The target is the archaeal 50S ribosomal protein L18e.

Target sequence: MISTGPTNYVVRGIINSLEKEYRKSKKPFLARVIKELKRPTRKKSEVNISKINRYTPEGSNVFVFGKVLSAGTLDHKVNIVAFKYSKSAVAKLKSSKSTIKTLKDWASKPVAPSKVIILG

Starting minibinder: MDDVERAFEMVEELLKLRDPRKREILKERIKEKIRQMPEEQQEVLWIYFFVKMFMAEMERKEEERRRKGQ

Every structure and binding effect described here was computed, not measured.

## Step 1: Phe8→Leu, Lys27→Arg, Lys31→Ile

The binder's Phe8, in helix 1, lay against target Gly13 and Ile14. In helix 2, its Lys27 grazed target Pro110 and its Lys31 hydrogen-bonded to target Ser108. Together the substitutions raised predicted affinity, and this design became the reference.

Leu8 only brushed target Ile14, Ile31 met target Ala107, and Arg27 rested on target Pro110 while hydrogen-bonding to the Ser108 backbone. Arginine's reach may have helped, but no substitution was isolated.

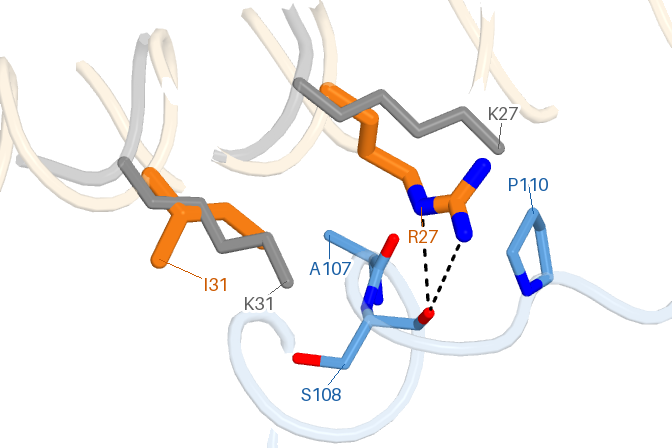
Lys27→Arg and Lys31→Ile near target Ala107, Ser108 and Pro110, with old side chains gray, new ones orange and target residues blue. These views use one predicted model apiece and draw its polar contacts as dashes; the text counts only contacts that most of the models share.

## Step 2: Val44→Glu, Met55→Leu, Glu59→Arg

In binder helix 3, Val44 touched target Val11 and Ile14, Met55 spanned target Glu21, Lys27, Phe29 and Leu30, and Glu59 had no steady partner. The combination seemed not to matter for predicted binding, so the reference stood.

Glu44 formed salt bridges with target Arg42 and Lys43, and Arg59 with target Glu21, while Leu55 kept only Phe29 and Leu30. Lost packing or the cost of desolvating charges may have offset the new pairs.

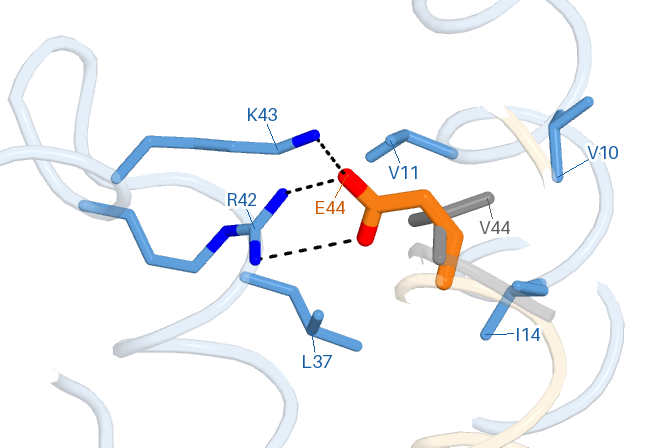
Val44→Glu beside target Val10, Val11, Ile14, Arg42 and Lys43.

## Step 3: Met55→Leu

Here only the binder's Met55, lying across target Glu21, Lys27, Phe29 and Leu30, was replaced. The computed effect was neutral, and methionine stayed. Leucine retained target Phe29 and Leu30, suggesting that these hydrophobic partners mattered most.

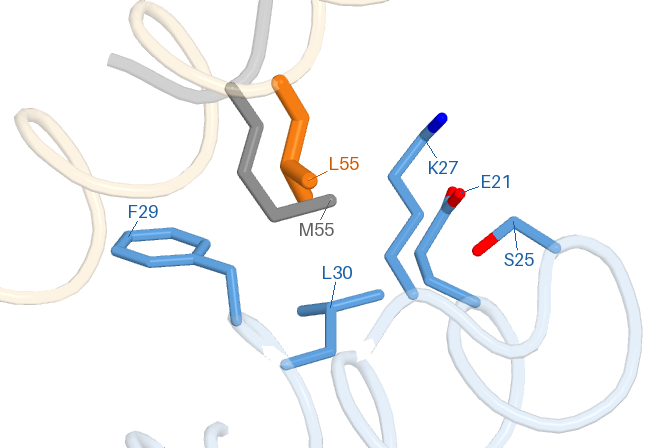
Met55→Leu near target Glu21, Lys27, Phe29 and Leu30.

## Step 4: Phe54→Ile

The binder's Phe54, in helix 3, sat against target Phe29, Pro113 and Val116. Modeling suggested that the binder gained affinity with isoleucine, which was carried forward.

Ile54 kept those partners and added target Ala112, while binder Glu57 reached target Pro113 and Ser114. A compact, branched side chain probably let the helix settle better against this loop.

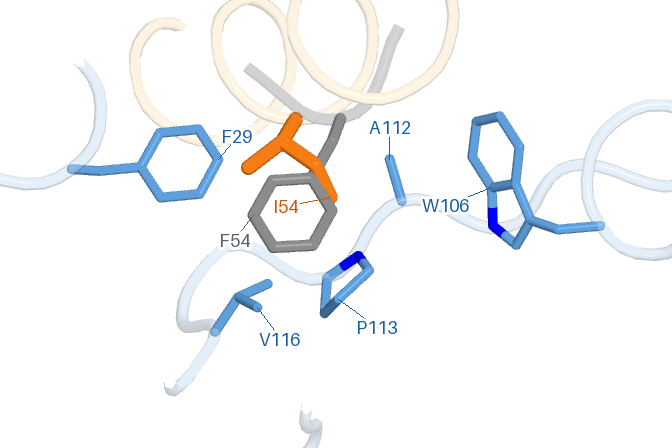
Phe54→Ile among target Phe29, Ala112, Pro113 and Val116.

## Step 5: Phe50→Trp, Met55→Gln

Binder Phe50, in helix 3, occupied a pocket of target Phe63, Val81, Leu103 and Trp106, and Met55 covered the patch around target Phe29 and Leu30. The pair was predicted to be strongly detrimental and was dropped.

Trp50 lost target Val81 and reached Phe29 and Val116, while Gln55 traded its packing for a hydrogen bond to target Glu21. Binder Tyr48 also lost its hydrogen bond to target Ser17. An oversized ring, an uncovered hydrophobic patch, or both could be responsible.

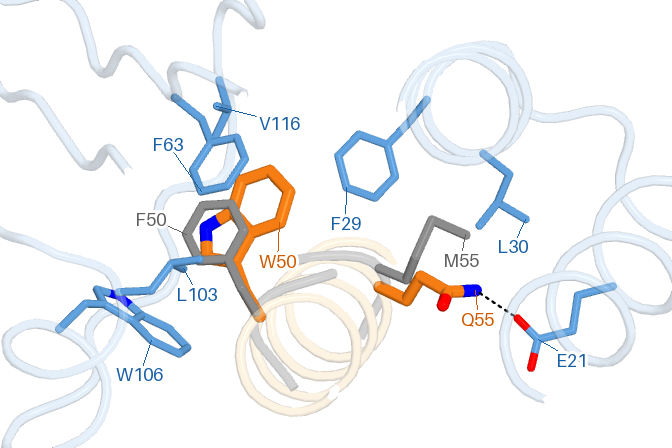
Phe50→Trp and Met55→Gln with target Glu21, Phe29, Phe63, Leu103 and Trp106.

## Step 6: Ile31→Gln, Gln41→Phe, Phe50→Ile

On the binder, Ile31 skimmed target Ala107 and Ser108, Gln41 in helix 3 touched target Val10, and Phe50 filled its pocket. These substitutions probably left the binder holding less tightly in the model, and none was kept.

Gln31 hydrogen-bonded to the target Ala107 backbone and Phe41 added target Pro6 and Thr7, but Ile50 no longer reached target Val81. Binder Glu40 also lost its hydrogen bond to Thr7. An underfilled pocket was one plausible cause.

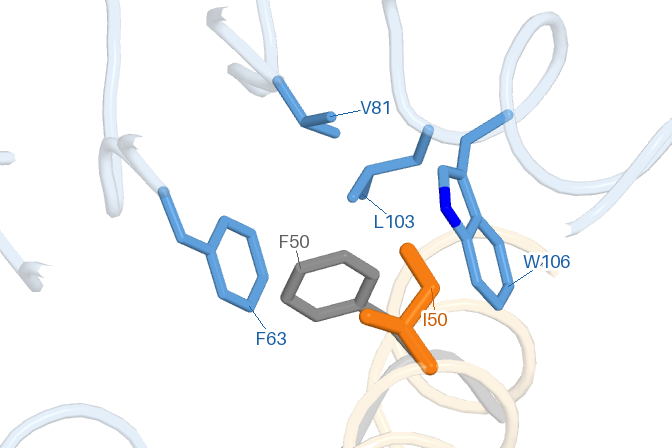
Phe50→Ile amid target Phe63, Val81, Leu103 and Trp106.

## Step 7: Val44→Glu, Met58→Ile

Binder Val44 contacted target Val10, Val11 and Ile14, and Met58, farther along helix 3, contacted target Lys27, Phe29 and Ser114. Predicted affinity rose, making this the new reference.

Glu44 kept both target valines and paired with Arg42 and Lys43, while Ile58 retained methionine's partners. An acid suits that basic edge, but the same salt bridges brought no net gain in step 2, so Ile58 or the altered background may have contributed.

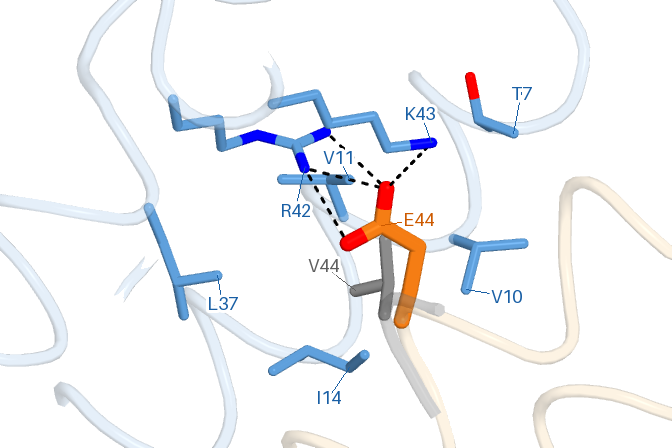
Val44→Glu with target Val10, Val11, Arg42 and Lys43.

## Step 8: Arg35→Glu, Ile54→Met

The binder's Arg35, in helix 2, sat near the like charge of target Lys104, and Ile54 nestled among target Phe29, Ala112, Pro113 and Val116. The pair seemed to hurt predicted binding badly and was discarded.

Glu35 made a salt bridge to target Lys104 and Met54 kept isoleucine's partners, so the contacts did not explain the loss.

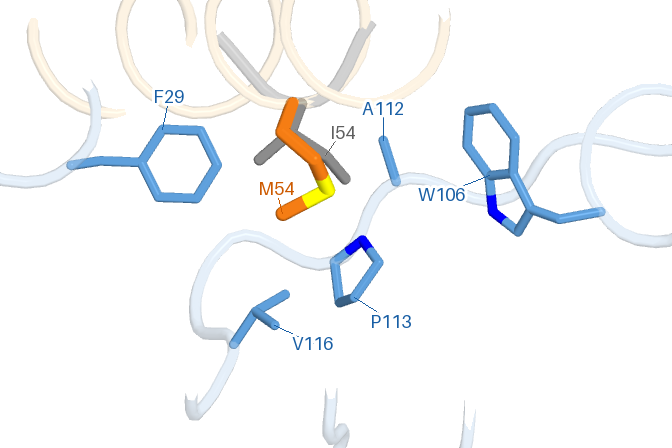
Ile54→Met among target Phe29, Ala112, Pro113 and Val116.

## Step 9: Tyr48→Ala

Binder Tyr48, in helix 3, lay along target Ile14, Ser17 and Leu18 and hydrogen-bonded to Ser17. The computed effect of alanine was highly unfavorable, so tyrosine stayed.

Ala48 reached only target Ile14, and binder Asp2 and Val4 lost hold of target Tyr9. The ring and hydroxyl evidently helped anchor the binder on this target helix.

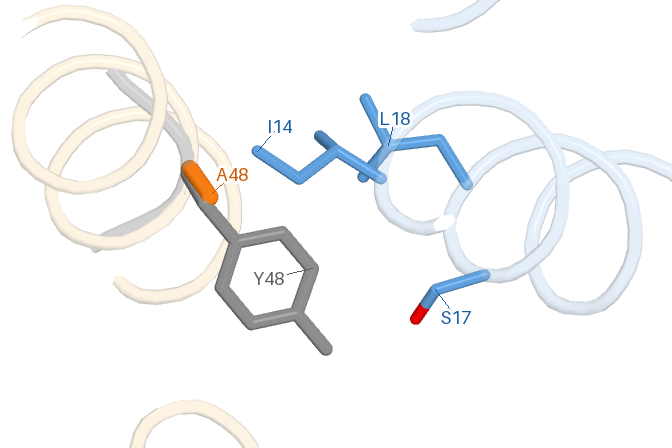
Tyr48→Ala beside target Ile14, Ser17 and Leu18.

## Step 10: Glu9→Arg

Binder Glu9, in helix 1, made no lasting contact with the target. Modeling suggested that affinity was retained with arginine, and the reference was unchanged. Arg9 found no partner either, as expected away from the interface.

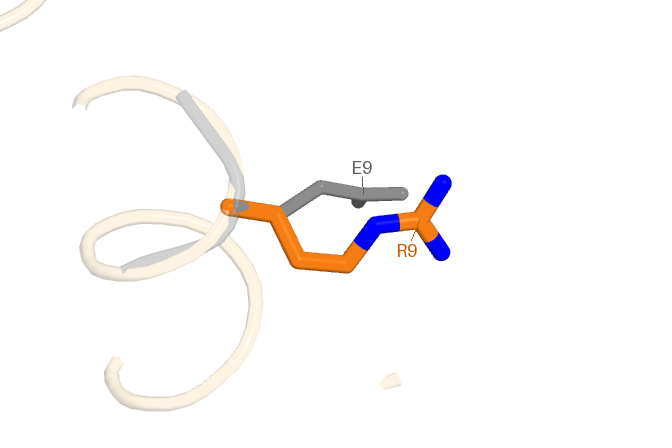
Glu9→Arg, with no target residue close enough to be drawn.

## Step 11: Met55→Leu, Lys61→Arg

Binder Met55 covered target Glu21, Lys27, Phe29 and Leu30, and Lys61, late in helix 3, touched target Ser114. The pair was likely detrimental to predicted binding and was not adopted.

Arg61 still met target Ser114, but Leu55 now missed target Phe29, which it had retained in step 3. Either that gap or the bulkier arginine could have been the cost.

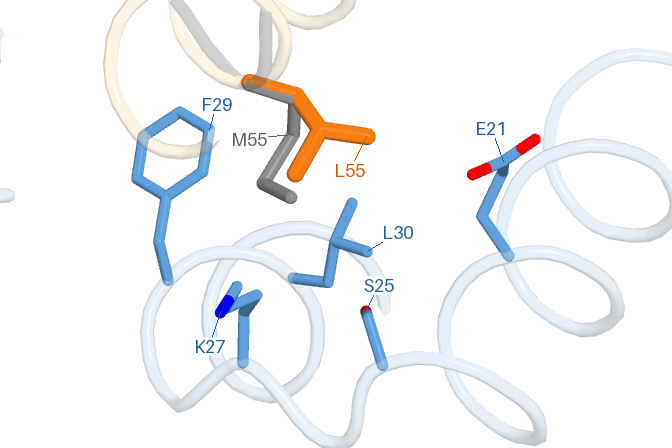
Met55→Leu with target Glu21, Lys27, Phe29 and Leu30.

## Step 12: Arg35→Glu

Binder Arg35, close to target Lys104, was now changed alone. The modeled binder probably held just as tightly, and arginine remained.

Glu35 again bridged to target Lys104, perhaps in too exposed a spot to add much. This pointed to Met54 as the likely liability in step 8.

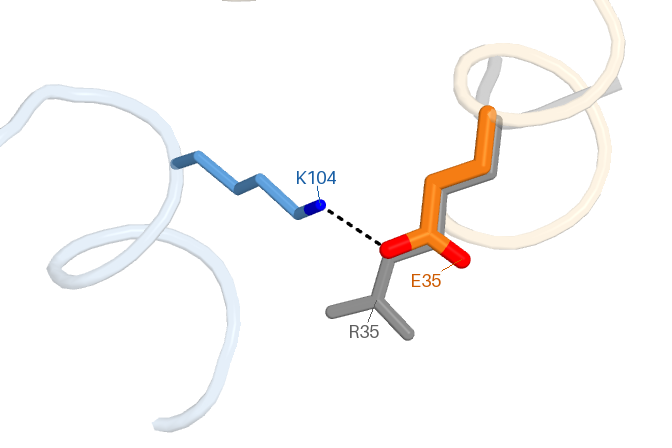
Arg35→Glu beside target Lys104.

## Step 13: Gln41→Glu

Binder Gln41 leaned on target Val10. Glutamate kept predicted affinity at the reference level and was not carried forward. The similarly shaped side chain still touched that valine, and its charge found no partner.

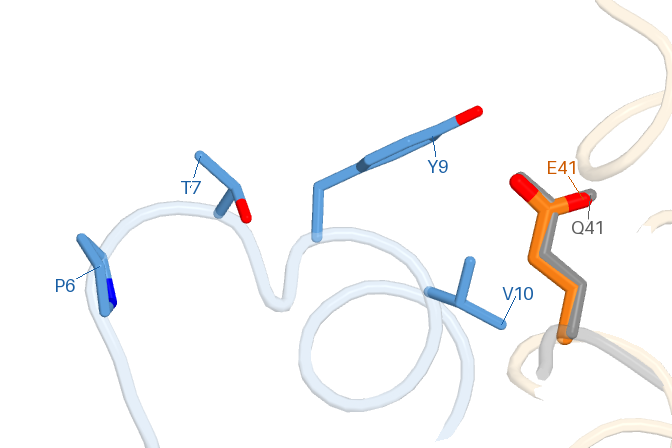
Gln41→Glu near target Pro6, Thr7, Tyr9 and Val10.

## Step 14: Val51→Gly, Ile54→Met

Binder Val51, in mid-helix 3, contacted target Leu18 and Val33, and Ile54 sat between target Phe29 and the loop from Ala112 to Val116. The pair appeared to hurt computed binding severely and was dropped.

Gly51 scarcely reached target Phe29 and Val33, Met54 exchanged target Val116 for Trp106, and binder Glu44 lost target Arg42. Glycine can leave a cavity and loosen a helix, but its share could not be separated from methionine's.

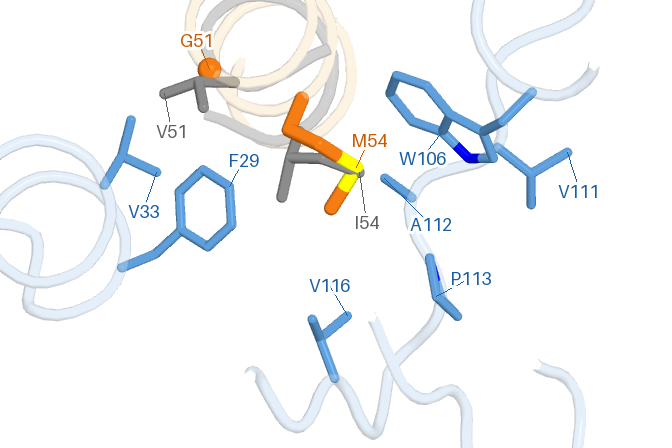
Val51→Gly and Ile54→Met with target Phe29, Val33, Trp106, Pro113 and Val116.

## Step 15: Ile54→Met, Glu59→Arg

Binder Ile54 lay against target Phe29, Ala112, Pro113 and Val116, and Glu59 was near the like-charged target Glu21. The predicted effect was very unfavorable, and the reference stood.

Arg59 paired with target Glu21 and Met54 kept the same neighbors, but binder Glu57 lost target Pro113 and Ile58 lost target Phe29. Methionine recurred in these large losses, suggesting that its longer, flexible chain fitted poorly.

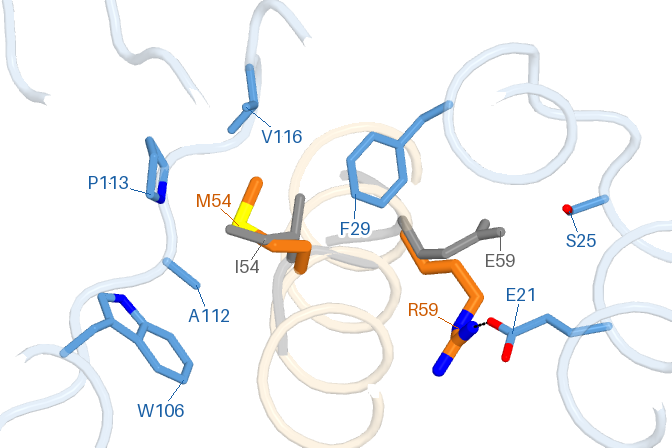
Ile54→Met and Glu59→Arg with target Glu21, Phe29, Ala112, Pro113 and Val116.

## Step 16: Glu9→Arg, Arg35→Glu, Phe50→Ala

Binder Glu9 had no steady partner, Arg35 neighbored target Lys104, and Phe50 contacted target Phe63, Val81, Leu103 and Trp106. Modeling suggested a large loss of affinity, so the substitutions were discarded.

Arg9 remained free and Glu35 paired with target Lys104, while Ala50 touched only target Ala107. Since the first two substitutions had each been neutral alone, the emptied pocket was the likely cause.

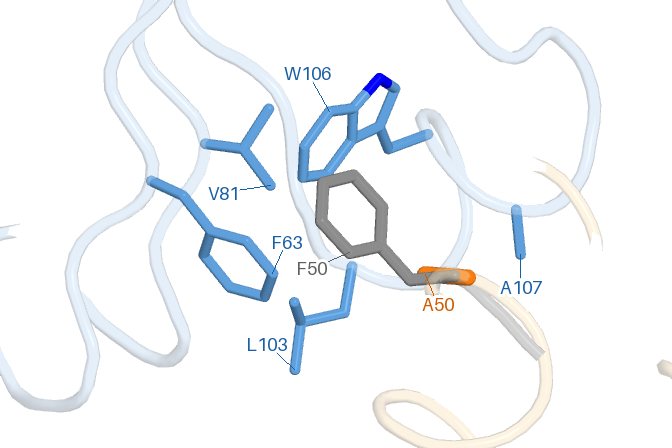
Phe50→Ala with target Phe63, Val81, Leu103, Trp106 and Ala107.

## Step 17: Gln41→Leu, Lys52→Arg, Glu57→Gln

Along binder helix 3, Gln41 touched target Val10, Lys52 formed a salt bridge with target Glu21, and Glu57 lay on target Ala112, Pro113 and Ser114. The set was predicted to be markedly detrimental and was not kept.

Leu41 added target Pro6 and Thr7, and Arg52 and Gln57 kept their predecessors' partners. Binder Asp2 lost its hydrogen bond to target Tyr9 and Met55 left target Glu21, but these small shifts hardly explained so large a drop.

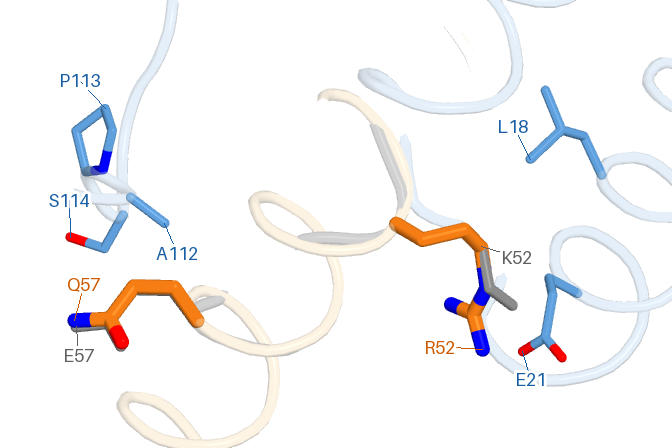
Lys52→Arg and Glu57→Gln with target Glu21, Ala112, Pro113 and Ser114.

## The final design and what the target wants

The best design was the reference from step 7, carrying Phe8→Leu, Lys27→Arg, Lys31→Ile, Val44→Glu, Phe54→Ile and Met58→Ile. It was predicted to bind far better than the start, with a confidently modeled interface.

Final sequence: MDDVERALEMVEELLKLRDPRKREILRERIIEKIRQMPEEQQEELWIYFFVKMIMAEIERKEEERRRKGQ

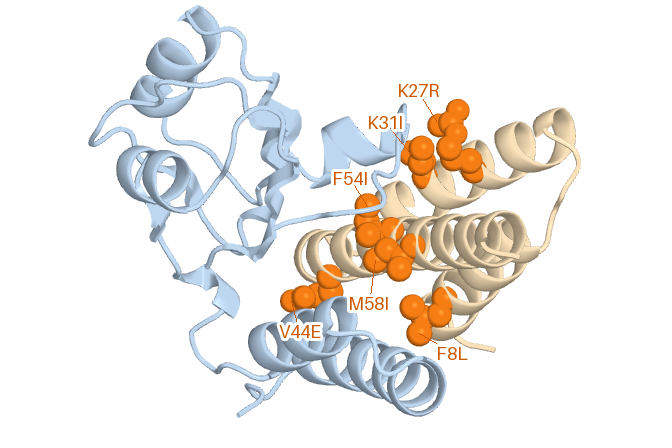
The final complex, with the target pale blue, the binder pale orange and side chains that differ from the start as orange spheres.

The predictions favored a closely fitted, largely hydrophobic face on binder helix 3. Its clearest requirements were Tyr48 along target Ile14, Ser17 and Leu18, Phe50 in the pocket by target Phe63 and Trp106, and a compact Ile54 between target Phe29 and Pro113. Binder Val51, Met55 and Ile58 completed that face. At the rim, the favored design placed Glu44 by target Arg42 and Lys43, Lys52 by target Glu21, and Arg27 at the target Ser108 backbone, though none was tested alone.

The predictions argued against truncating binder Tyr48 and, from combined substitutions, against resizing Phe50 or using methionine at 54, glycine at 51 or glutamine at 55. Charge changes at binder positions 9, 35 and 41 made little difference, and new salt bridges did not rescue designs with an apparently ill-fitting core.